A site that mixes nonpolar side chains with amides and charged groups poses a double problem: a binder must cover the greasy surface while leaving the polar groups with suitable partners. The target here, a carboxymuconolactone decarboxylase family protein from Devosiaceae, presented such a surface across its helices and loops.

Target sequence: MTQRMQNPAFAIANVGPALISLGQALGAARTGNIQPKLVLLTHVRTSQLNGCSYCVSFHSREARKAGETEDRLYAVAAFRHSSLFSPAEKVALELTEAVTVVGSGEMVSDALWAEAGRYFTQEELAALLLEIATTNLWNRLNAATRQQFHLKAAAAAA

The starting design was a helical minibinder of 87 residues: MSKKLKKLLKKMGKKFVKIYKKYLRKKYGENYDFDGEVAELEKELSKQTSLKDLAAFMLQYFVDNMSDADREVAQEFLDLVEEINKQ

Computed backbone of the complex, before any changes:
């Protein structure tokens, strides 16, 4: 299956650089309870929800590089009743679904927000929400235009 | 394609290769043998026939292969893309 067009993120002058700069700033803000492993887990889940095959492949690979296990990646779509995820991780994944899947009613319930405050500071919630929102941006551009993830043949020496 | 454009594409491509080499050395060590990776990048760069296509390729390549670049490498890359866009 061929992509429909060049990635829209890179089709308009100055837009790609701005998106990359935003990603760099968010990466620098990964402190406290907002660690790379948690962020990558939310990226994978966001990508599954948006049906972005490129993004699922890319973020799953990045999560593995960061120490994520296959078993947790296999289970993340069904995280609520799994013992493989901590309460904080489950709240982050609940926020991921709430922000990604637009439904009836308010996006994030008062109950979910209160629960999130038990595990994350306001600054950490800002970082987490920005990570989810920006991943949605990339997911939707990639999925809408059928961007393909191409694994390079692995060099034997990696 | 004009001689001027061909020369400019080559010049900008060489600048990106220099940034990529810096990235690889930082990631894998100063003695890392990057000849294979660089040859593959150079091949793809030579396929680009406009500045717009070159910039888009470089941006996609950065996101796909250099997403863990440190601030120095990322800034040099962004400066190069800005230089291309000003042409």
């Amino acid at each position: 299956m061929t992509q429909r067009m060049q990635n829209p993120a890179f089709a308009i002058a100055n837009v790609g650089p701005a998106l990359i700069s935003l990603g760099q700033a968010l990466g620098a803000a990964r402190t406290g309870n907002i660690q790379p492993k948690l962020v990558l887990l939310t990226h994978v889940r966001t990508s599954q929800l948006n049906g972005c095959s490129y993004c699922v492949s890319f973020h799953s690979r990045e999560a593995r590089k960061a120490g994520e296990t296959e078993d947790r990646l296999y289970a993340v779509a069904a995280f609520r009743h799994s013992s493989l995820f901590s309460p904080a991780e489950k709240v982050a994944l609940e926020l991921t679904e709430a922000v990604t899947v637009v439904g009836s009613g308010e996006m994030v319930s008062d109950a979910l927000w209160a629960e999130a405050g038990r595990y994350f500071t306001q600054e950490e919630l800002a970082a987490l929400l920005l990570e989810i929102a920006t991943t949605n941006l990339w997911n939707r551009l990639n999925a809408a235009t059928r961007q393909q993830f191409h694994l390079k043949a692995a060099a034997a020496a990696a | 394609m004009s001689k001027k454009l061909k020369k400019l594409l080559k010049k900008m491509g060489k600048k990106f290769v220099k940034i990529y080499k810096k990235y690889l050395r930082k990631k894998y060590g100063e003695n890392y043998d990057f000849d294979g990776e660089v040859a593959e990048l150079e091949k793809e760069l030579s396929k680009q026939t406009s500045l717009k296509d070159l910039a888009a390729f470089m941006l996609q390549y950065f996101v796909d292969n250099m997403s863990d670049a440190d601030r120095e490498v990322a800034q040099e890359f962004l400066d190069l893309v800005e230089e291309i866009n000003k042409q």

All structures and effects described here were computed, and none was confirmed by experiment. Each step was compared with the parent sequence, the best design up to that point. Replacements were always in the binder, and the partners named for them belong to the target.

The first step, Glu40Asp/Ser67Ala, changed a helix 2 residue with no steady partner and a loop serine that grazed Gln24, Phe58 and Glu62. The ranking was unchanged, and the parent stayed. Asp40 found no partner and Ala67 only brushed Gln24, suggesting that the serine hydroxyl had contributed little.

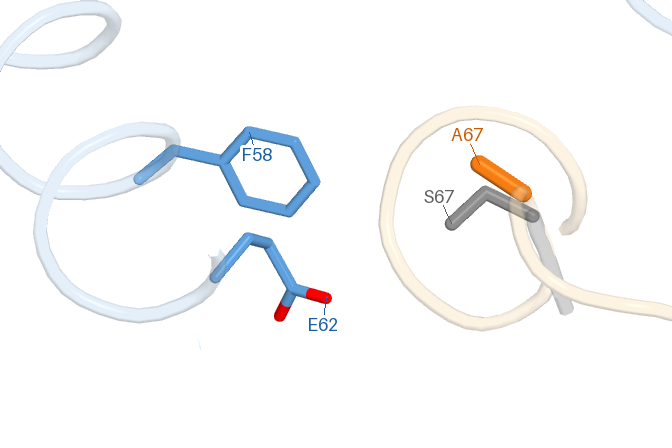
Ser67Ala is shown near target Phe58 and Glu62, with the old side chain gray, the new one orange and target residues blue. These views use one predicted model apiece and draw its polar contacts as dashes; the text counts only contacts that most of the models share.

In Asp70His/Leu78Gln, the loop aspartate had skimmed Gln24, while the helix 4 leucine had rested against Pro17 and Ile20. The variant ranked worse and was dropped. His70 made no lasting contact. Gln78 hydrogen-bonded to Ser21 and the Pro17 backbone but left Ile20, so the polar bonds may not have repaid the lost nonpolar cover.

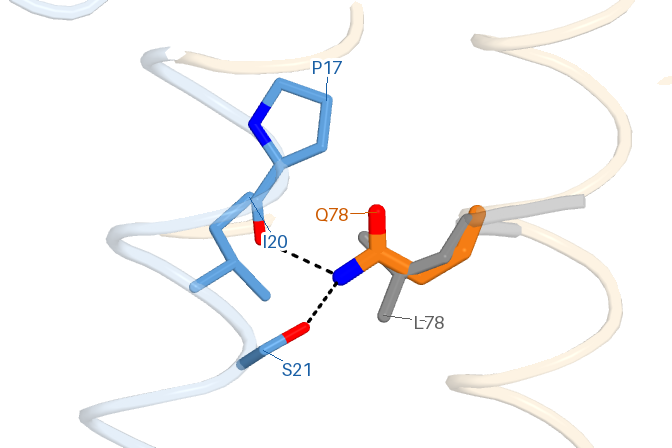
Leu78Gln is shown with target Pro17, Ile20 and Ser21.

Leu59Gln/Asn85Tyr altered a helix 3 leucine lying on Phe10, Gly16 and Pro17, and a helix 4 asparagine just reaching Asn14. It outperformed the parent in silico and took its place. Gln59 lay against Phe10 and Ile20, Tyr85 spread over Ala13, Asn14 and Pro17, and binder Gln60 gained a hydrogen bond to target Asn7. The ring's broader coverage plausibly helped, although the two replacements were not separated.

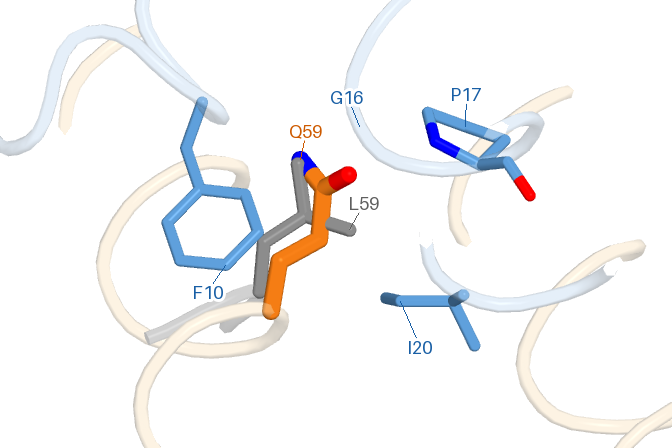
Leu59Gln is shown with target Phe10, Gly16, Pro17 and Ile20.

Gln59Tyr/Leu78Phe put aromatic rings at positions that had covered Phe10 and Ile20, and Pro17 and Ile20, respectively. It ranked far worse and was discarded. No reliable binding arrangement emerged, so crowding around Ile20 remained only a conjecture.

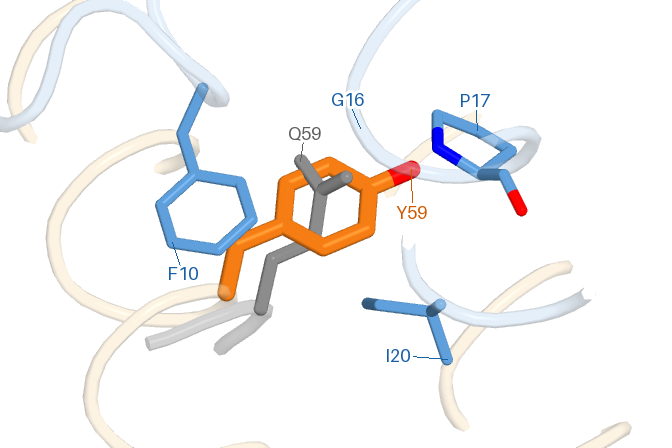
Gln59Tyr is shown with target Phe10, Gly16, Pro17 and Ile20.

Tyr28Asn/Asp64Glu/Ser67Tyr involved a helix 1 tyrosine without a stable partner, a helix 3 aspartate hydrogen-bonded to Tyr54, and the serine at the fringe of Gln24 and Glu62. The combination was predicted to be advantageous and became the parent sequence. Asn28 stayed out of contact. Glu64, longer by one methylene, kept the hydrogen bond and also leaned on Tyr54, while Tyr67 covered Phe58 and Glu62. Greater reach at either position could explain the gain.

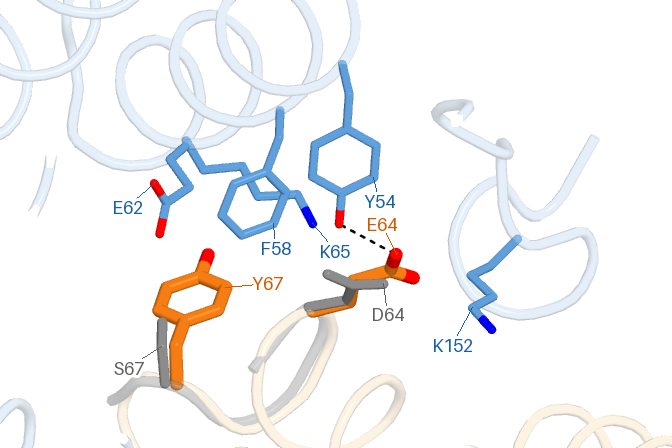
Asp64Glu and Ser67Tyr are shown with target Tyr54, Phe58 and Glu62.

The next step, Tyr67Ser/Asp79Lys, removed that ring from Phe58 and Glu62 and reversed a helix 4 charge that had no partner. It was predicted to be tolerated, without displacing the parent. Ser67 merely grazed Gln24 and Glu62, and Lys79 engaged nothing. The tyrosine thus appeared dispensable here, unless the lysine compensated indirectly.

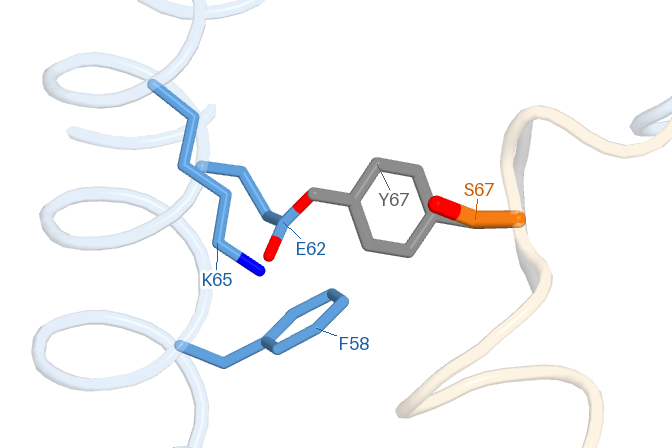
Tyr67Ser is shown with target Phe58, Glu62 and Lys65.

Glu64Asp/Tyr67Ser shortened the side chains lying on Tyr54 and on Phe58 and Glu62. This variant underperformed in silico and was set aside. Asp64 kept the hydrogen bond but lost the packing, and Ser67 made only glancing contacts. Since Ser67 had just been tolerated, the comparison pointed tentatively to the value of the glutamate's length.

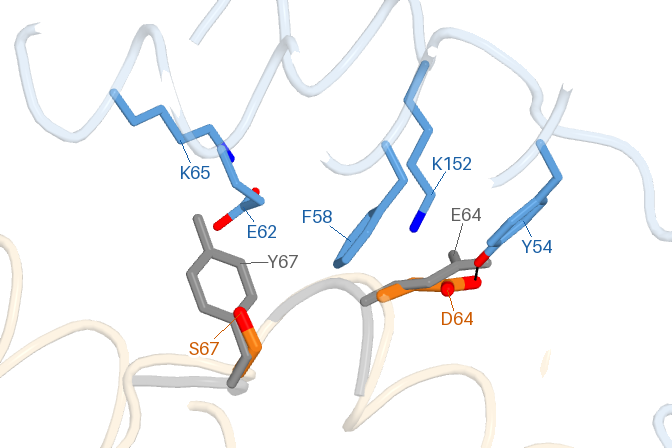
Glu64Asp and Tyr67Ser are shown with target Tyr54, Phe58 and Glu62.

Gln59Leu/Tyr85Asn restored two starting residues, replacing a glutamine now on Phe10, Gly16 and Ile20 and the tyrosine on Ala13, Asn14 and Pro17. It ranked worse and was not kept. Leu59 traded Ile20 for Pro17, Asn85 scarcely reached the target, and binder Gln60 lost its hydrogen bonds to Asn7 and Tyr54. Both lost cover and lost polar pairing may have mattered.

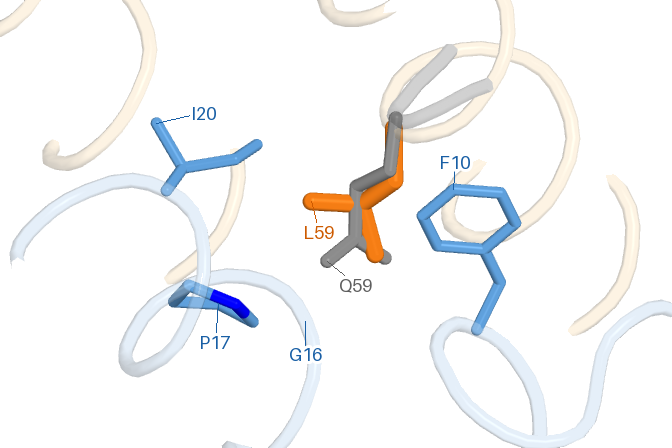
Gln59Leu is shown with target Phe10, Gly16, Pro17 and Ile20.

Ala69Thr/Tyr85Ser changed a loop alanine at the edge of Gln24 and the ring over Ala13, Asn14 and Pro17. The prediction was unfavorable, leaving the parent in place. Thr69 touched Gln24 just as lightly, whereas Ser85 lost steady contact altogether, making the missing ring the likelier cause.

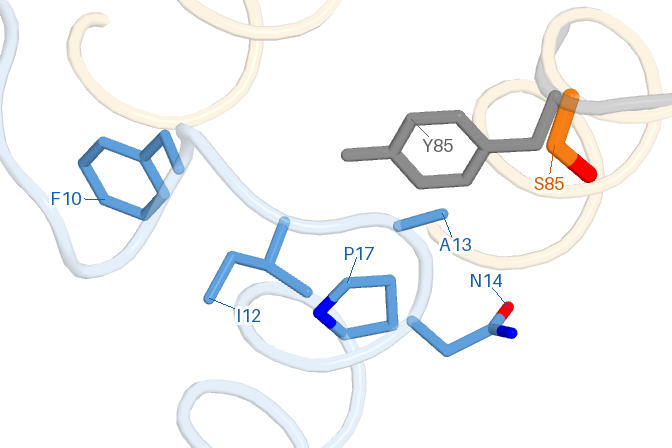
Tyr85Ser is shown with target Ala13, Asn14 and Pro17.

With Gln59Leu/Tyr67Ser, the residues covering Phe10, Gly16 and Ile20, and Phe58 and Glu62, were exchanged together. The pair underperformed in silico and was dropped. Ser67 made only slight contact, Leu59 again favored Pro17 over Ile20, and binder Gln60 let go of Asn7. The earlier tolerance of Ser67 implicated the leucine, suggesting that greater hydrophobicity alone did not suit this position.

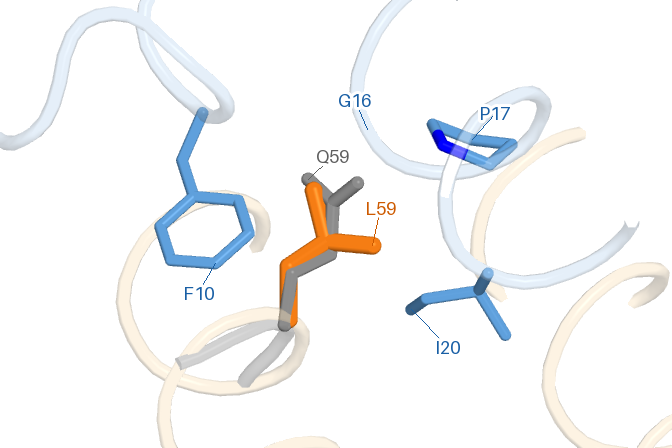
Gln59Leu is shown with target Phe10, Gly16, Pro17 and Ile20.

Gly36Tyr/Asn65Glu/Val81Trp replaced a helix 2 glycine with no partner, a helix 3 asparagine brushing Lys152, and a helix 4 valine on Pro17. It was predicted to be severely damaging and was rejected. Tyr36 reached Ala154 and Ala155, Glu65 lay against Lys152 without a salt bridge, and Trp81 stayed on Pro17. Meanwhile, binder Gln59 lost Gly16 and Ile20, and binder Gln60 lost Asn7. The added bulk may have disturbed the central fit.

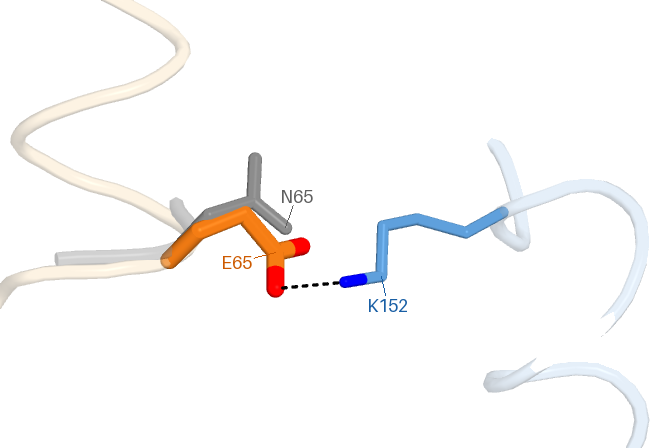
Asn65Glu is shown with target Lys152.

Val63Ile/Ala74Tyr/Val81Lys enlarged three compact residues: Val63 of helix 3, on Phe10 and Ile20, and Ala74 and Val81 of helix 4, on Gln24 and Pro17 respectively. The variant ranked far worse and was abandoned. With no dependable model of the complex, neither crowding nor a charge beside the proline could be established as the cause.

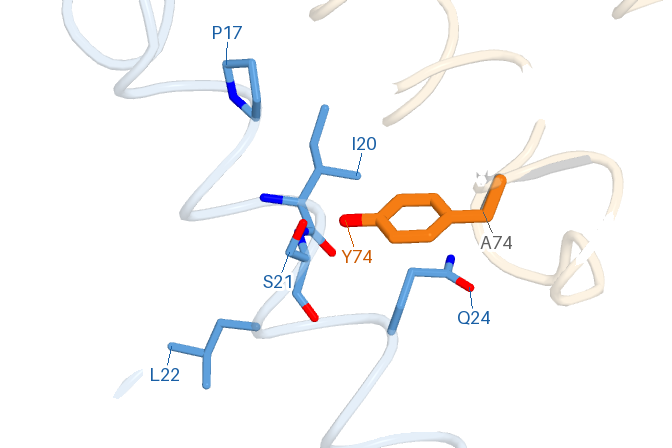
Ala74Tyr, overlaid on the parent's pose, is shown with target Ile20, Ser21 and Gln24.

Ala56Val/Gln60Lys/Tyr61Gln fell within helix 3. Ala56 had contacted Gln6 and Phe10, Gln60 had rested on Phe10 while hydrogen-bonding to Asn7 and Tyr54, and Tyr61 had skimmed Lys152. The result ranked worse, so the parent remained. Val56 kept both partners, Gln61 had none, and Lys60 retained only Phe10. An amide can both donate and accept hydrogen bonds, whereas lysine only donates, which may explain the loss.

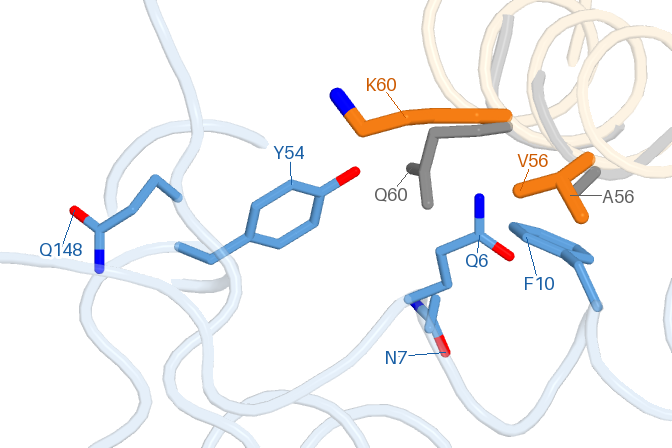
Ala56Val and Gln60Lys are shown with target Gln6, Asn7, Phe10 and Tyr54.

Gln59Leu/Glu64Asp addressed the glutamine on Phe10, Gly16 and Ile20 and the glutamate on Tyr54. It was predicted to be damaging and went no further. Leu59 once more lacked Ile20, and Asp64 bonded to Tyr54 without lying against it. An added backbone hydrogen bond to target Arg61 apparently did not offset these losses.

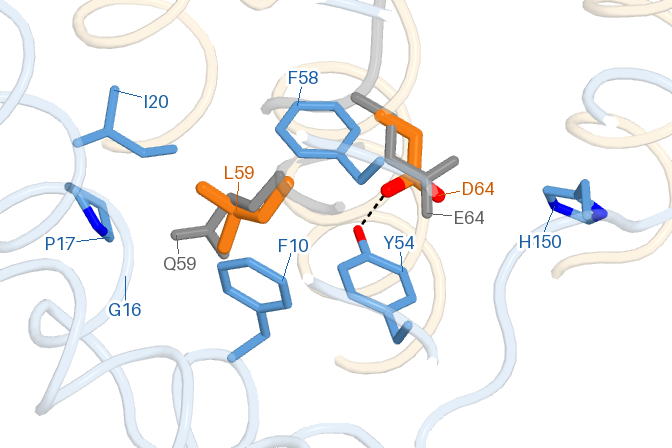
Gln59Leu and Glu64Asp are shown with target Phe10, Pro17, Ile20 and Tyr54.

In Glu37Gln/Ala56Gln/Tyr67Ala, the helix 2 glutamate had no regular partner, the alanine adjoined Gln6 and Phe10, and the tyrosine covered Phe58 and Glu62. The variant underperformed in silico and was not retained. Gln37 reached Ala158, Gln56 kept only Phe10, and Ala67 just brushed Gln24. Position 56 may have suited a smaller residue, though the lost ring could also have contributed.

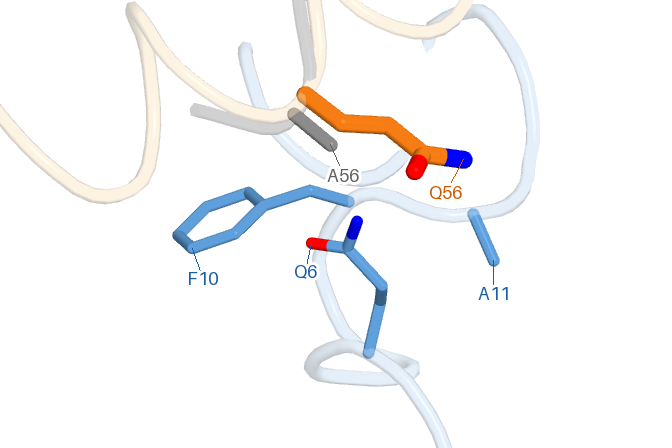
Ala56Gln is shown with target Gln6, Phe10 and Ala11.

Gln59Ile/Asn65Gln/Leu78Phe altered the glutamine on Phe10, Gly16 and Ile20, the asparagine near Lys152, and the leucine on Pro17 and Ile20. It ranked far below the parent, which was kept. The model could not place the binder convincingly. Both variants carrying Phe78 had behaved this way, casting suspicion on the rigid ring, although both also replaced Gln59.

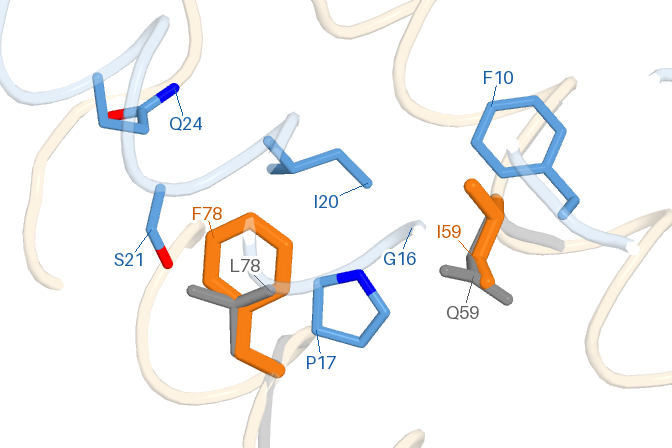
Gln59Ile and Leu78Phe, overlaid on the parent's pose, are shown with target Phe10, Pro17 and Ile20.

Lys27Glu/Glu82Asp changed residues in helices 1 and 4 that had no steady contacts in the parent. It ranked better and became the new parent sequence. Glu27 formed a salt bridge with target Lys65, Asp82 remained unpaired, and binder Glu64 gained contact with Phe149. In the starting design, binder Lys27 had lain near that same lysine, so charge complementarity was the most plausible explanation.

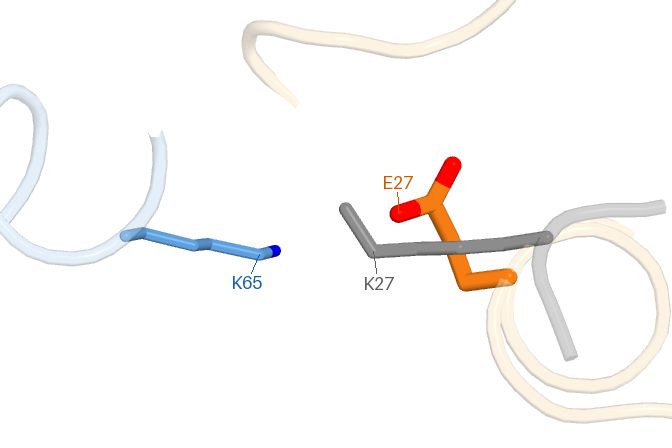
Lys27Glu is shown with target Lys65.

Tyr23Leu/Gln60Met/Phe62Ala replaced a helix 1 tyrosine grazing Lys65, the glutamine serving Asn7, Tyr54 and Phe10, and a helix 3 phenylalanine on Ile20. It was predicted to be strongly damaging and was discarded. Leu23 and Ala62 had no steady partners, and Met60 kept only Phe10. Losing two polar partners together with cover on Ile20 probably accounted for the decline.

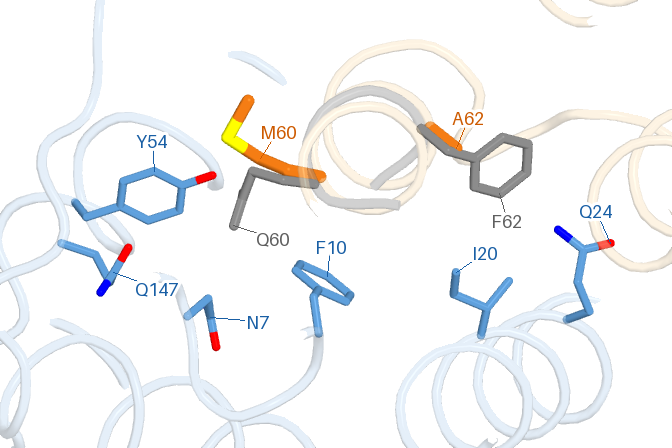
Gln60Met and Phe62Ala are shown with target Asn7, Phe10, Ile20 and Tyr54.

The best design carried Lys27Glu/Tyr28Asn/Leu59Gln/Asp64Glu/Ser67Tyr/Glu82Asp/Asn85Tyr. It ranked far better than the start, and its interface was predicted with confidence.

Final sequence: MSKKLKKLLKKMGKKFVKIYKKYLRKENGENYDFDGEVAELEKELSKQTSLKDLAAFMQQYFVENMYDADREVAQEFLDLVDEIYKQ

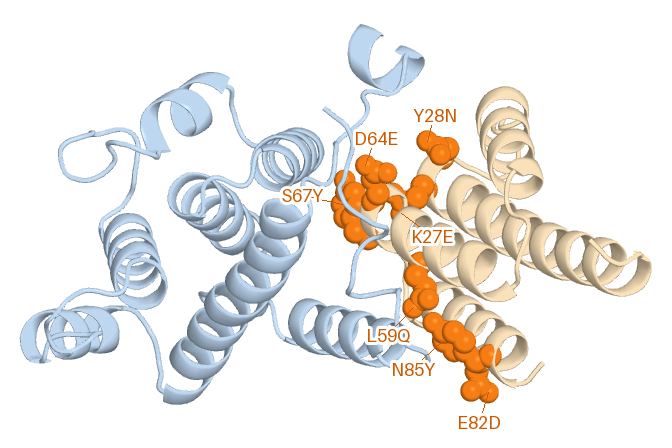
The final complex is shown with the target pale blue, the binder pale orange and side chains differing from the start as orange spheres.

The predictions favored close, mostly nonpolar cover of target Phe10, Pro17 and Ile20, supplied by binder Ala56, Phe62, Val63, Leu78 and Val81 alongside Gln59, with Tyr85 extending it over target Ala13 and Asn14. Around this patch they favored polar side chains of suitable reach: an amide at binder position 60 for target Asn7 and Tyr54, glutamate at 64 for Tyr54, and an acid at 27 for target Lys65, which binder Asp68 also paired with. Binder Tyr67 covered target Phe58 but seemed less essential.

The predictions disfavored variants with bulkier residues at binder positions 74, 78 or 81, glutamine at 78, leucine at 59, small residues at 62 or 85, or no amide at 60. Because every replacement came in combination, these preferences remained inferences, best supported where the same pattern recurred.